# A nanobody against a 4'-phosphopantetheinyl transferase

The target is a 4'-phosphopantetheinyl transferase family protein from Brevibacillus porteri.

Target sequence: MSHSHKLVAFAFSRDRLLGVDVEHLRHIPEMEQLMSYFHPVEREGILRLPSDEQQQAFFDCWTRKEAFVKATGEGLSRPLDSFFMEKQDGSFTVNGAGIRSGDWKIYGFTPGRGYAGAVAIRRERP

Starting nanobody, numbered sequentially along the chain: QVQLVESGGGLVQAGGSLRLSCGASGTLSGFPLMGWYRQASGKQRELVASILKNGNTKYADSVKGRFTISRDNAKNTVYLQMNSLKPEDTAVYYCKAFSFSSRKLSEYWGQGTQVTVSS

Here is the predicted structure of the unmutated complex.
């Protein structure tokens, strides 16, 4: 059973697909400078990868962070370096000031060849 | 809509100086990264210099020590001070800016300004 199928079904069953982002993978000469806007944990993790894997990892990270920021509605007011995402059981949790880590799940997906995507879902509290 | 407008290009003698400016219109938000590219006739466009919102810079090796990039965050404007110009600096110079505020990681380009350095 694919994670993208579970993700779509999970989102509709919870009525809480709150944010999505998709990006075309491409060469960006400024990529390392742009990574200064990521949390140091994420930046260092990307830079440790082989150079031919860093482009994918950059856009995977970007789409996860952007999906979350869209979902919170905070837009530009939440700096991208103020939080980081941590992989847990096939998804990502969000860590940062003012964030309850159990409130959010972030899922990566591949919408097509040459693309990165992510969705952010806020979990309901009973 | 975001629009980048360059100015300050022109014809200058070798050893001379020019200052390029690039102002952004159509947005109130700042840009995480702004920079300058150049393209000489028959060559690929290349990064000349870039500057983060916090002022950290990167330069192509060919211009280090001669060119200085700076920015005014309040005006969304980036500058390139070009000193000790050489004929090989002749190119169309393009302003570039990144934005995080759209649905994508957005790249914006100016229309370009010609810099010609005569010997």
């Amino acid at each position: 059973m694919s994670h993208s199928h579970k993700l779509v079904a999970f989102a509709f069953s919870r009525d809480r697909l709150l944010g999505v982002d998709v990006e075309h993978l491409r060469h960006i000469p400024e990529m390392e400078q742009l990574m200064s806007y990521f949390h140091p944990v994420e930046r260092e993790g990307i830079l440790r990868l082989p150079s031919d894997e860093q482009q994918q990892a950059f856009f995977d990270c970007w789409t996860r962070k952007e999906a979350f920021v869209k979902a919170t509605g905070e837009g530009l007011s939440r700096p991208l370096d103020s939080f980081f995402m941590e992989k847990q059981d096939g998804s990502f949790t969000v860590n940062g000031a003012g964030i309850r880590s159990g409130d959010w799940k972030i899922y990566g997906f591949t919408p097509g060849r040459g693309y990165a995507g992510a969705v952010a879902i806020r979990r309901e509290r009973p | 809509q975001v629009q980048l407008v360059e100015s300050g290009g022109g014809l200058v003698q070798a050893g001379g100086s020019l200052r390029l400016s690039c102002g952004a219109s159509g947005t109130l938000s700042g840009f995480p990264l702004m920079g300058w590219y150049r393209q000489a006739s028959g060559k690929q466009r290349e990064l000349v210099a870039s500057i983060l919102k916090n002022g950290n810079t990167k330069y192509a090796d060919s211009v280090k020590g001669r060119f200085t990039i700076s920015r005014d965050n309040a005006k969304n404007t980036v500058y390139l001070q070009m000193n000790s110009l050489k004929p090989e600096d002749t190119a169309v110079y393009y302003c570039k800016a990144f934005s995080f505020s759209s649905r994508k990681l957005s790249e914006y380009w100016g229309q370009g300004t010609q810099v010609t350095v005569s010997s």

All structures and binding outcomes here are computational predictions, not assay results.

## Contacts around the target's Q33 and L34

The F100->M variant, set against the starting design, is predicted to be a weaker binder. In the nanobody's CDR3, F100 lies against the target's helical residues L34, Y37 and W62, whereas methionine reaches only W62. A broad ring probably spans this hydrophobic patch better than a flexible chain.

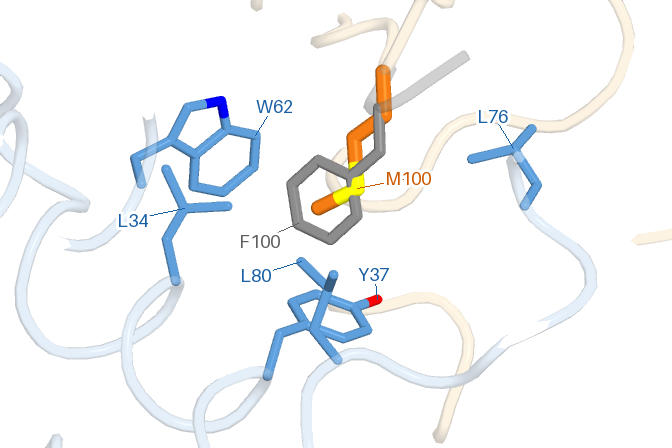
F100->M beside target L34, Y37 and W62, with the old side chain gray, the new one orange and target residues blue. Only one of the repeated predictions is pictured each time, with dashes for its possible hydrogen bonds; a bond that most other predictions lack is treated as absent in the text.

Under K58->Y, the modelled interface becomes stronger. Both side chains at this CDR2 position rest on target Q33, but tyrosine may offer the glutamine a flatter, more rigid surface. This candidate becomes the running best, and Y58 is carried forward.

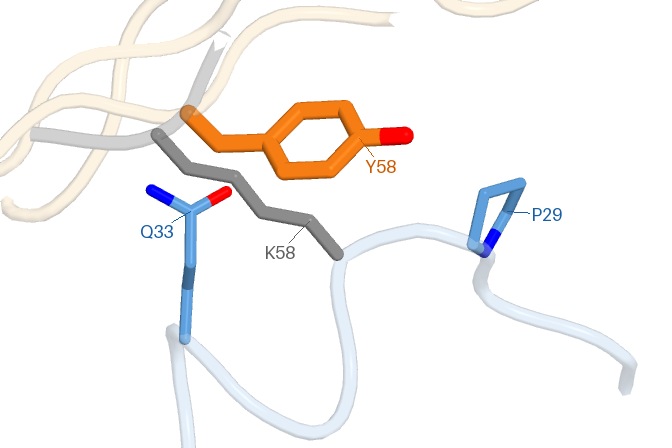
K58->Y with target P29 and Q33.

The likely effect of S50->D with L105->I is that binding gets much weaker. D50 in CDR2 still hydrogen-bonds to target Q33, and I105 in CDR3 keeps leucine's contacts. Framework L47 leaves target E30, and a backbone hydrogen bond to target K70 passes from binder R103 to S102. An aspartate near the acidic E30 may be unfavorable, but this pair cannot separate the two mutations.

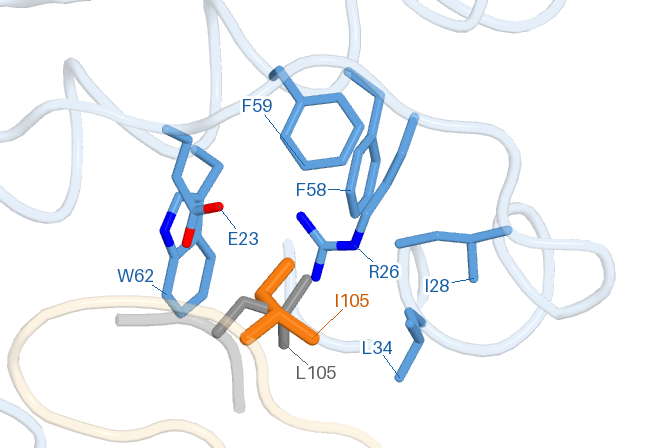
L105->I with target E23, R26, F58 and W62.

With N56->Y and F100->V together, the nanobody is predicted to bind far less strongly than the running best. Before, N56 in CDR2 only grazes target Q33, while F100 covers the hydrophobic patch. The variant cannot be placed reliably, so its contacts are unknown. Valine may be too short, tyrosine too bulky, or both.

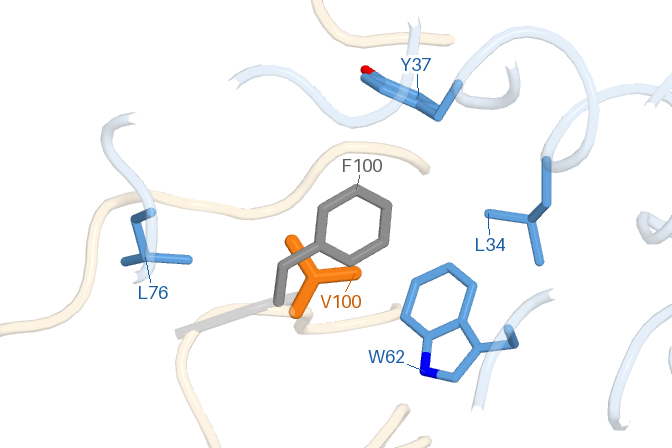
F100->V with target L34, Y37, W62 and L76.

F98->I registers as a possible no-op for predicted affinity. In CDR3, F98 touches target I28, E30 and L34, and isoleucine retains only L34. Binder E107 also comes close to the like-charged target E30, and R103 loses its bond to target K70. Binder L105 picks up target I28, which may compensate. F98 stays.

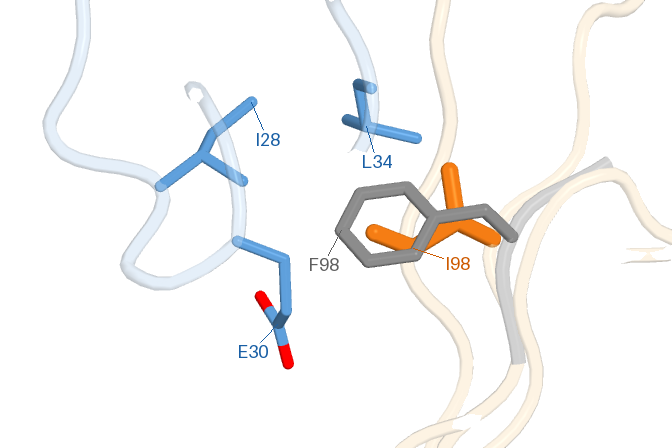
F98->I with target I28, E30 and L34.

## CDR3 near the target's W62 and K70

The variant with I51->P and L105->Y is computed to be a far weaker binder than the running best, and it has no dependable pose. I51 in CDR2 originally just brushes target Q33. L105 packs against target F58 and W62 while its backbone hydrogen-bonds to target E23 and R26. Proline could distort CDR2, and tyrosine could crowd leucine's site.

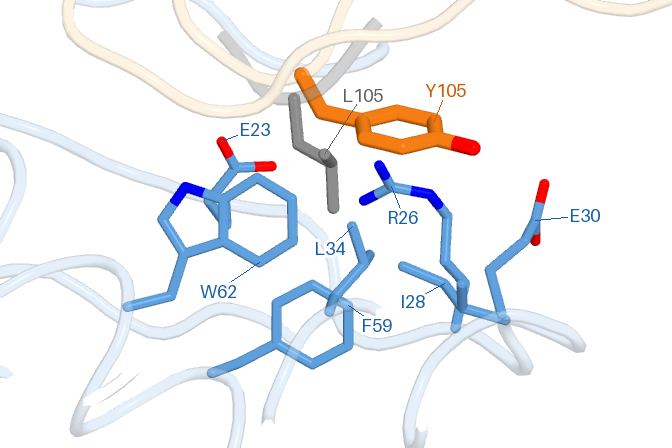
L105->Y with target E23, R26 and W62.

Under L105->F alone, the predicted interface becomes weaker. The ring keeps target W62 and spreads onto R26, I28 and L34, but loses F58 and the backbone bond to R26. Binder K96 also stops packing against target E30. The larger side chain seems to pull the loop out of position, despite touching more of the target.

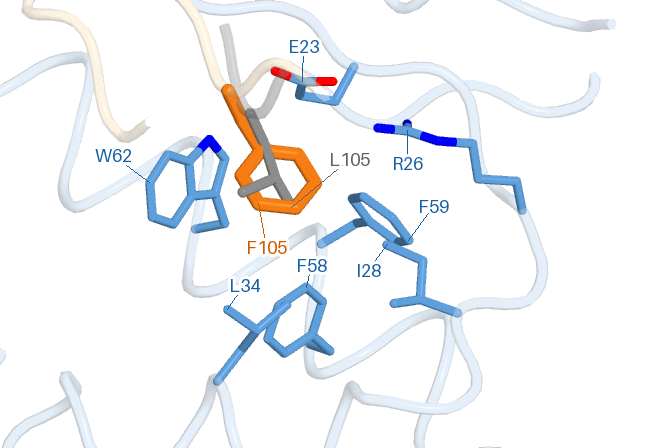
L105->F with target E23, R26, I28, L34, F58 and W62.

The likely effect of R103->F is that binding gets neither stronger nor weaker. This CDR3 position gives up its backbone hydrogen bond to target K70, still lies against that lysine, and gains target G75. Binder L105 now reaches target L34 as well. The exchange appears even, and the running best is unchanged.

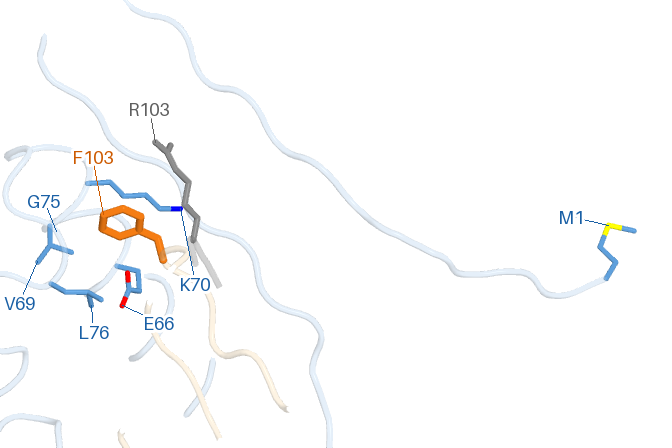
R103->F with target K70, G75 and their neighbors.

## The target surface from I28 to Y37

Combining Y58->Q with F100->W gives a variant expected to bind less strongly than the running best. Q58 scarcely meets target Q33, where tyrosine sat against it. W100 holds target Y37 and W62 but trades L34 for L76. Binder S102 gains a backbone bond to target K70, while K96 loses its packing on target E30. Either mutation could account for the decline.

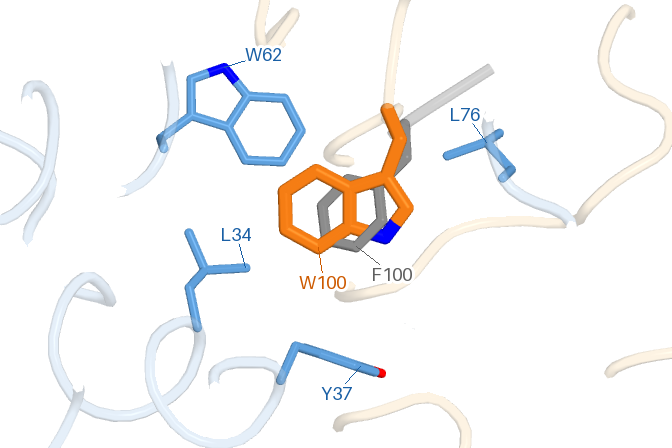
F100->W with target L34, Y37, W62 and L76.

F98->L registers as a possible loss of predicted affinity. Like isoleucine, leucine keeps target L34 and drops I28 and E30. This time, binder E107 loses its salt bridge to target R26, L105 leaves target F58, and L33 leaves target Q33. New hydrogen bonds from binder N56 to Q33 apparently do not make up for this. The knock-on changes may explain why two similar side chains fare differently.

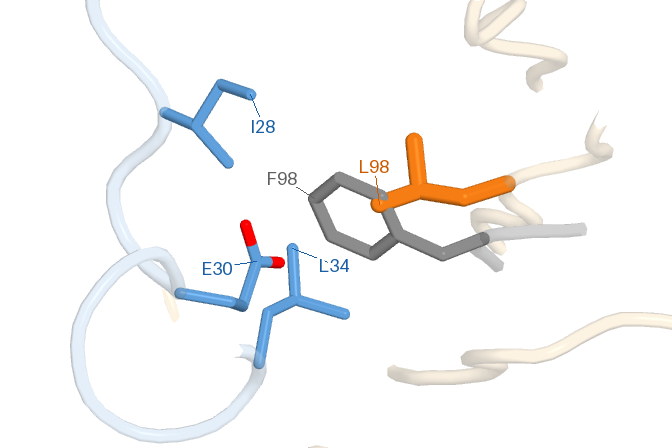
F98->L with target I28, E30 and L34.

The variant with L33->S and S50->I is predicted to be a much weaker binder than the running best. L33 in CDR1 nestles against target E30, Q33 and L34, whereas serine only skims L34 and Y37. I50 packs on target E30 and Q33 but cannot make serine's hydrogen bond, and binder L47 loses E30. The lost nonpolar surface and the lost hydrogen bond may both contribute.

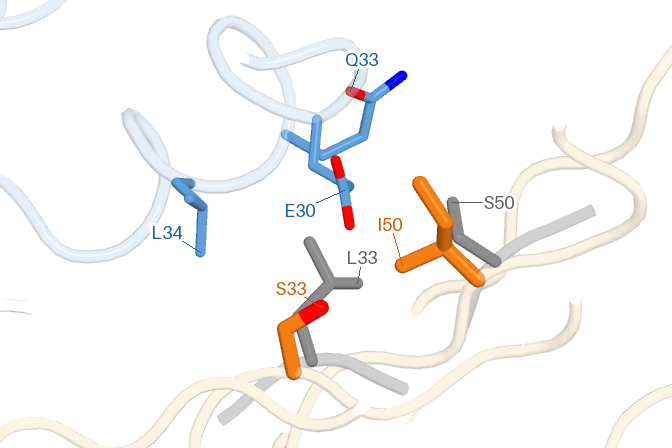
L33->S and S50->I with target E30, Q33 and L34.

## The CDR1, CDR2 and CDR3 footprint

Under R103->F with L105->I, the modelled interface becomes stronger. F103 gives up the backbone bond to target K70 and lies across E66, V69, K70 and G75. I105 preserves the backbone bonds to target E23 and R26 and the packing on F58 and W62.

Since R103->F alone changed little, isoleucine seems to make the difference in this setting, perhaps because its branching steadies the loop. That also casts suspicion on D50 in the earlier pairing with I105. This candidate becomes the running best, carrying Y58, F103 and I105.

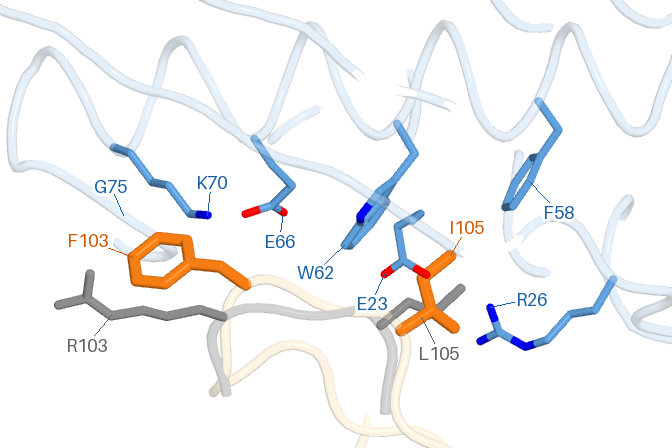
R103->F and L105->I with target E23, R26, F58, W62, E66, K70 and G75.

The likely effect of P32->A is that binding gets weaker. Both residues at this CDR1 position pack against target Y37 and make a backbone hydrogen bond to it, so the contacts do not explain the result. Proline's rigidity may help hold the loop in shape.

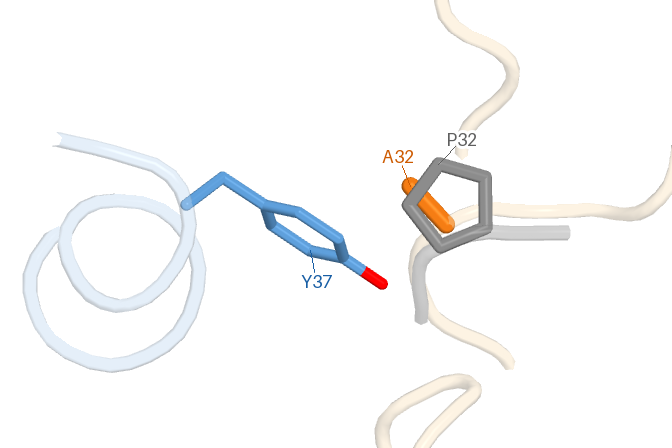
P32->A with target Y37.

With F100->M and K104->R, the nanobody is computed to bind far less strongly than the running best. F100, which by now also touches target L76, gives way to a methionine that meets only W62. K104 in CDR3 hydrogen-bonds to target S2 and the backbone of V22, whereas arginine merely rests on target S4. Losing these bonds plausibly adds to methionine's cost.

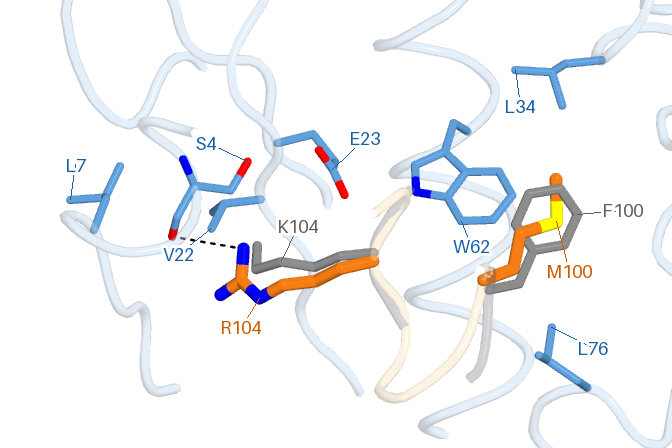
F100->M and K104->R with target S4, V22, L34, W62 and L76.

K53->A with F100->M registers as a possible large loss of predicted affinity. A53 in CDR2 keeps the backbone bond to target Y37. M100 again retains only target W62, and binder F103 slips off target G75. Methionine is the visible suspect, though a contribution from the missing lysine cannot be excluded.

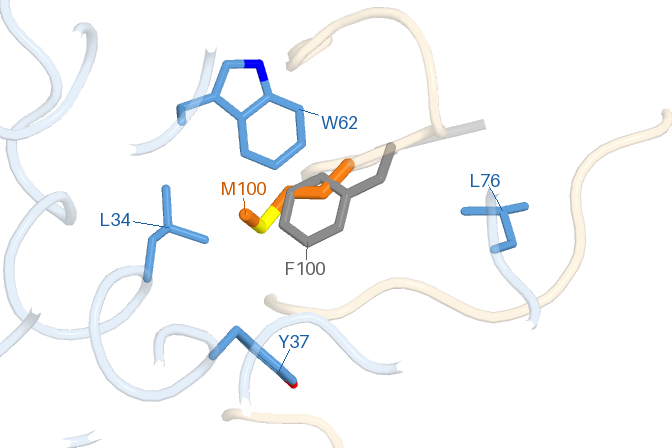
F100->M with target L34, Y37, W62 and L76.

The variant with P32->A and F100->M is expected to be a far weaker binder than the running best. A32 keeps its contacts with target Y37, while M100 touches Y37 and W62 but misses L34 and L76. Each mutation was unfavorable alone, and their costs appear to accumulate.

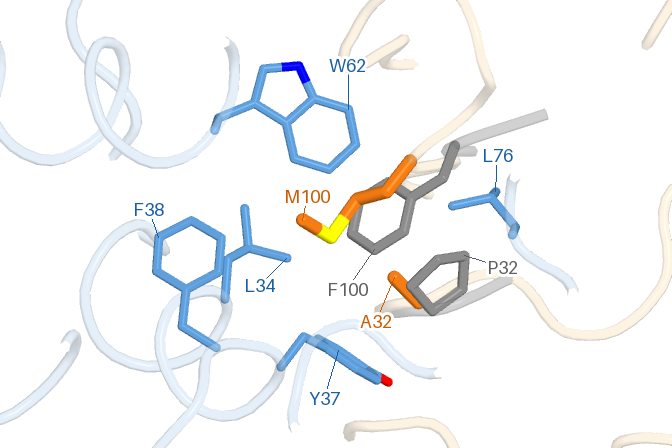
P32->A and F100->M with target L34, Y37, W62 and L76.

Under F103->N, the predicted interface becomes neither stronger nor weaker. Asparagine keeps target K70 and lets go of E66, V69 and G75. The ring's wider footprint therefore seems to add little, in keeping with the even result for R103->F alone. F103 is retained.

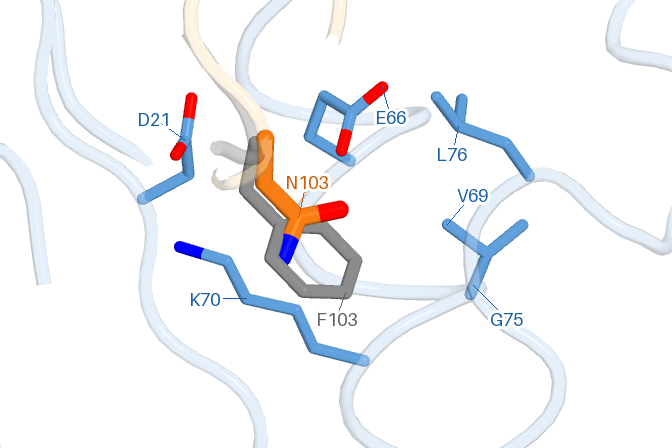
F103->N with target E66, V69, K70 and G75.

## What the target wants from a binder

The best design overall carries K58->Y, R103->F and L105->I. It has a confidently modelled interface and is predicted to bind far better than the starting nanobody.

Final sequence: QVQLVESGGGLVQAGGSLRLSCGASGTLSGFPLMGWYRQASGKQRELVASILKNGNTYYADSVKGRFTISRDNAKNTVYLQMNSLKPEDTAVYYCKAFSFSSFKISEYWGQGTQVTVSS

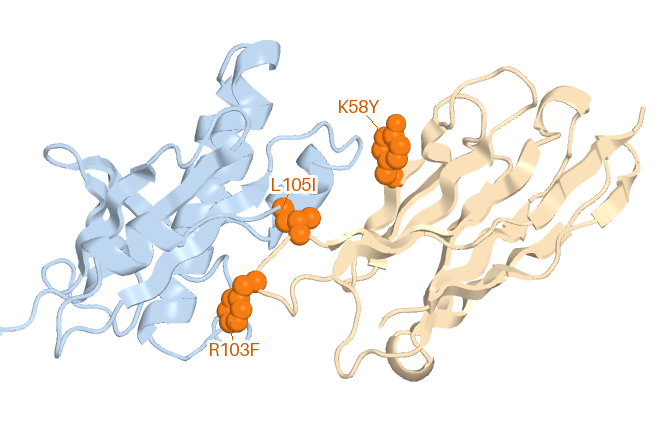
The whole final complex, with the target pale blue, the binder pale orange and side chains that differ from the start as orange spheres.

The predictions favor a hydrophobic CDR3 of the right shape. Binder position 100 does best with phenylalanine across target L34, Y37, W62 and L76. Position 105 suits a branched aliphatic residue against target F58 and W62, with its backbone bonded to E23 and R26; isoleucine is preferred there alongside F103. Position 98 accepts phenylalanine or isoleucine, and position 103 tolerates quite different side chains.

Around this core, the models favor binder Y58 against target Q33 and binder P32 against target Y37. Binder L33, S50 and K104 appear worth keeping, although they were changed only in pairs. Salt bridges from binder K96 to target E30 and from binder E107 to target R26 persist in the final model, but were never probed directly.

The predictions argue against methionine at binder position 100, aromatic rings at 105, leucine at 98 and alanine at 32. Less certainly, they disfavor valine or tryptophan at 100, aspartate at 50 and proline at 51.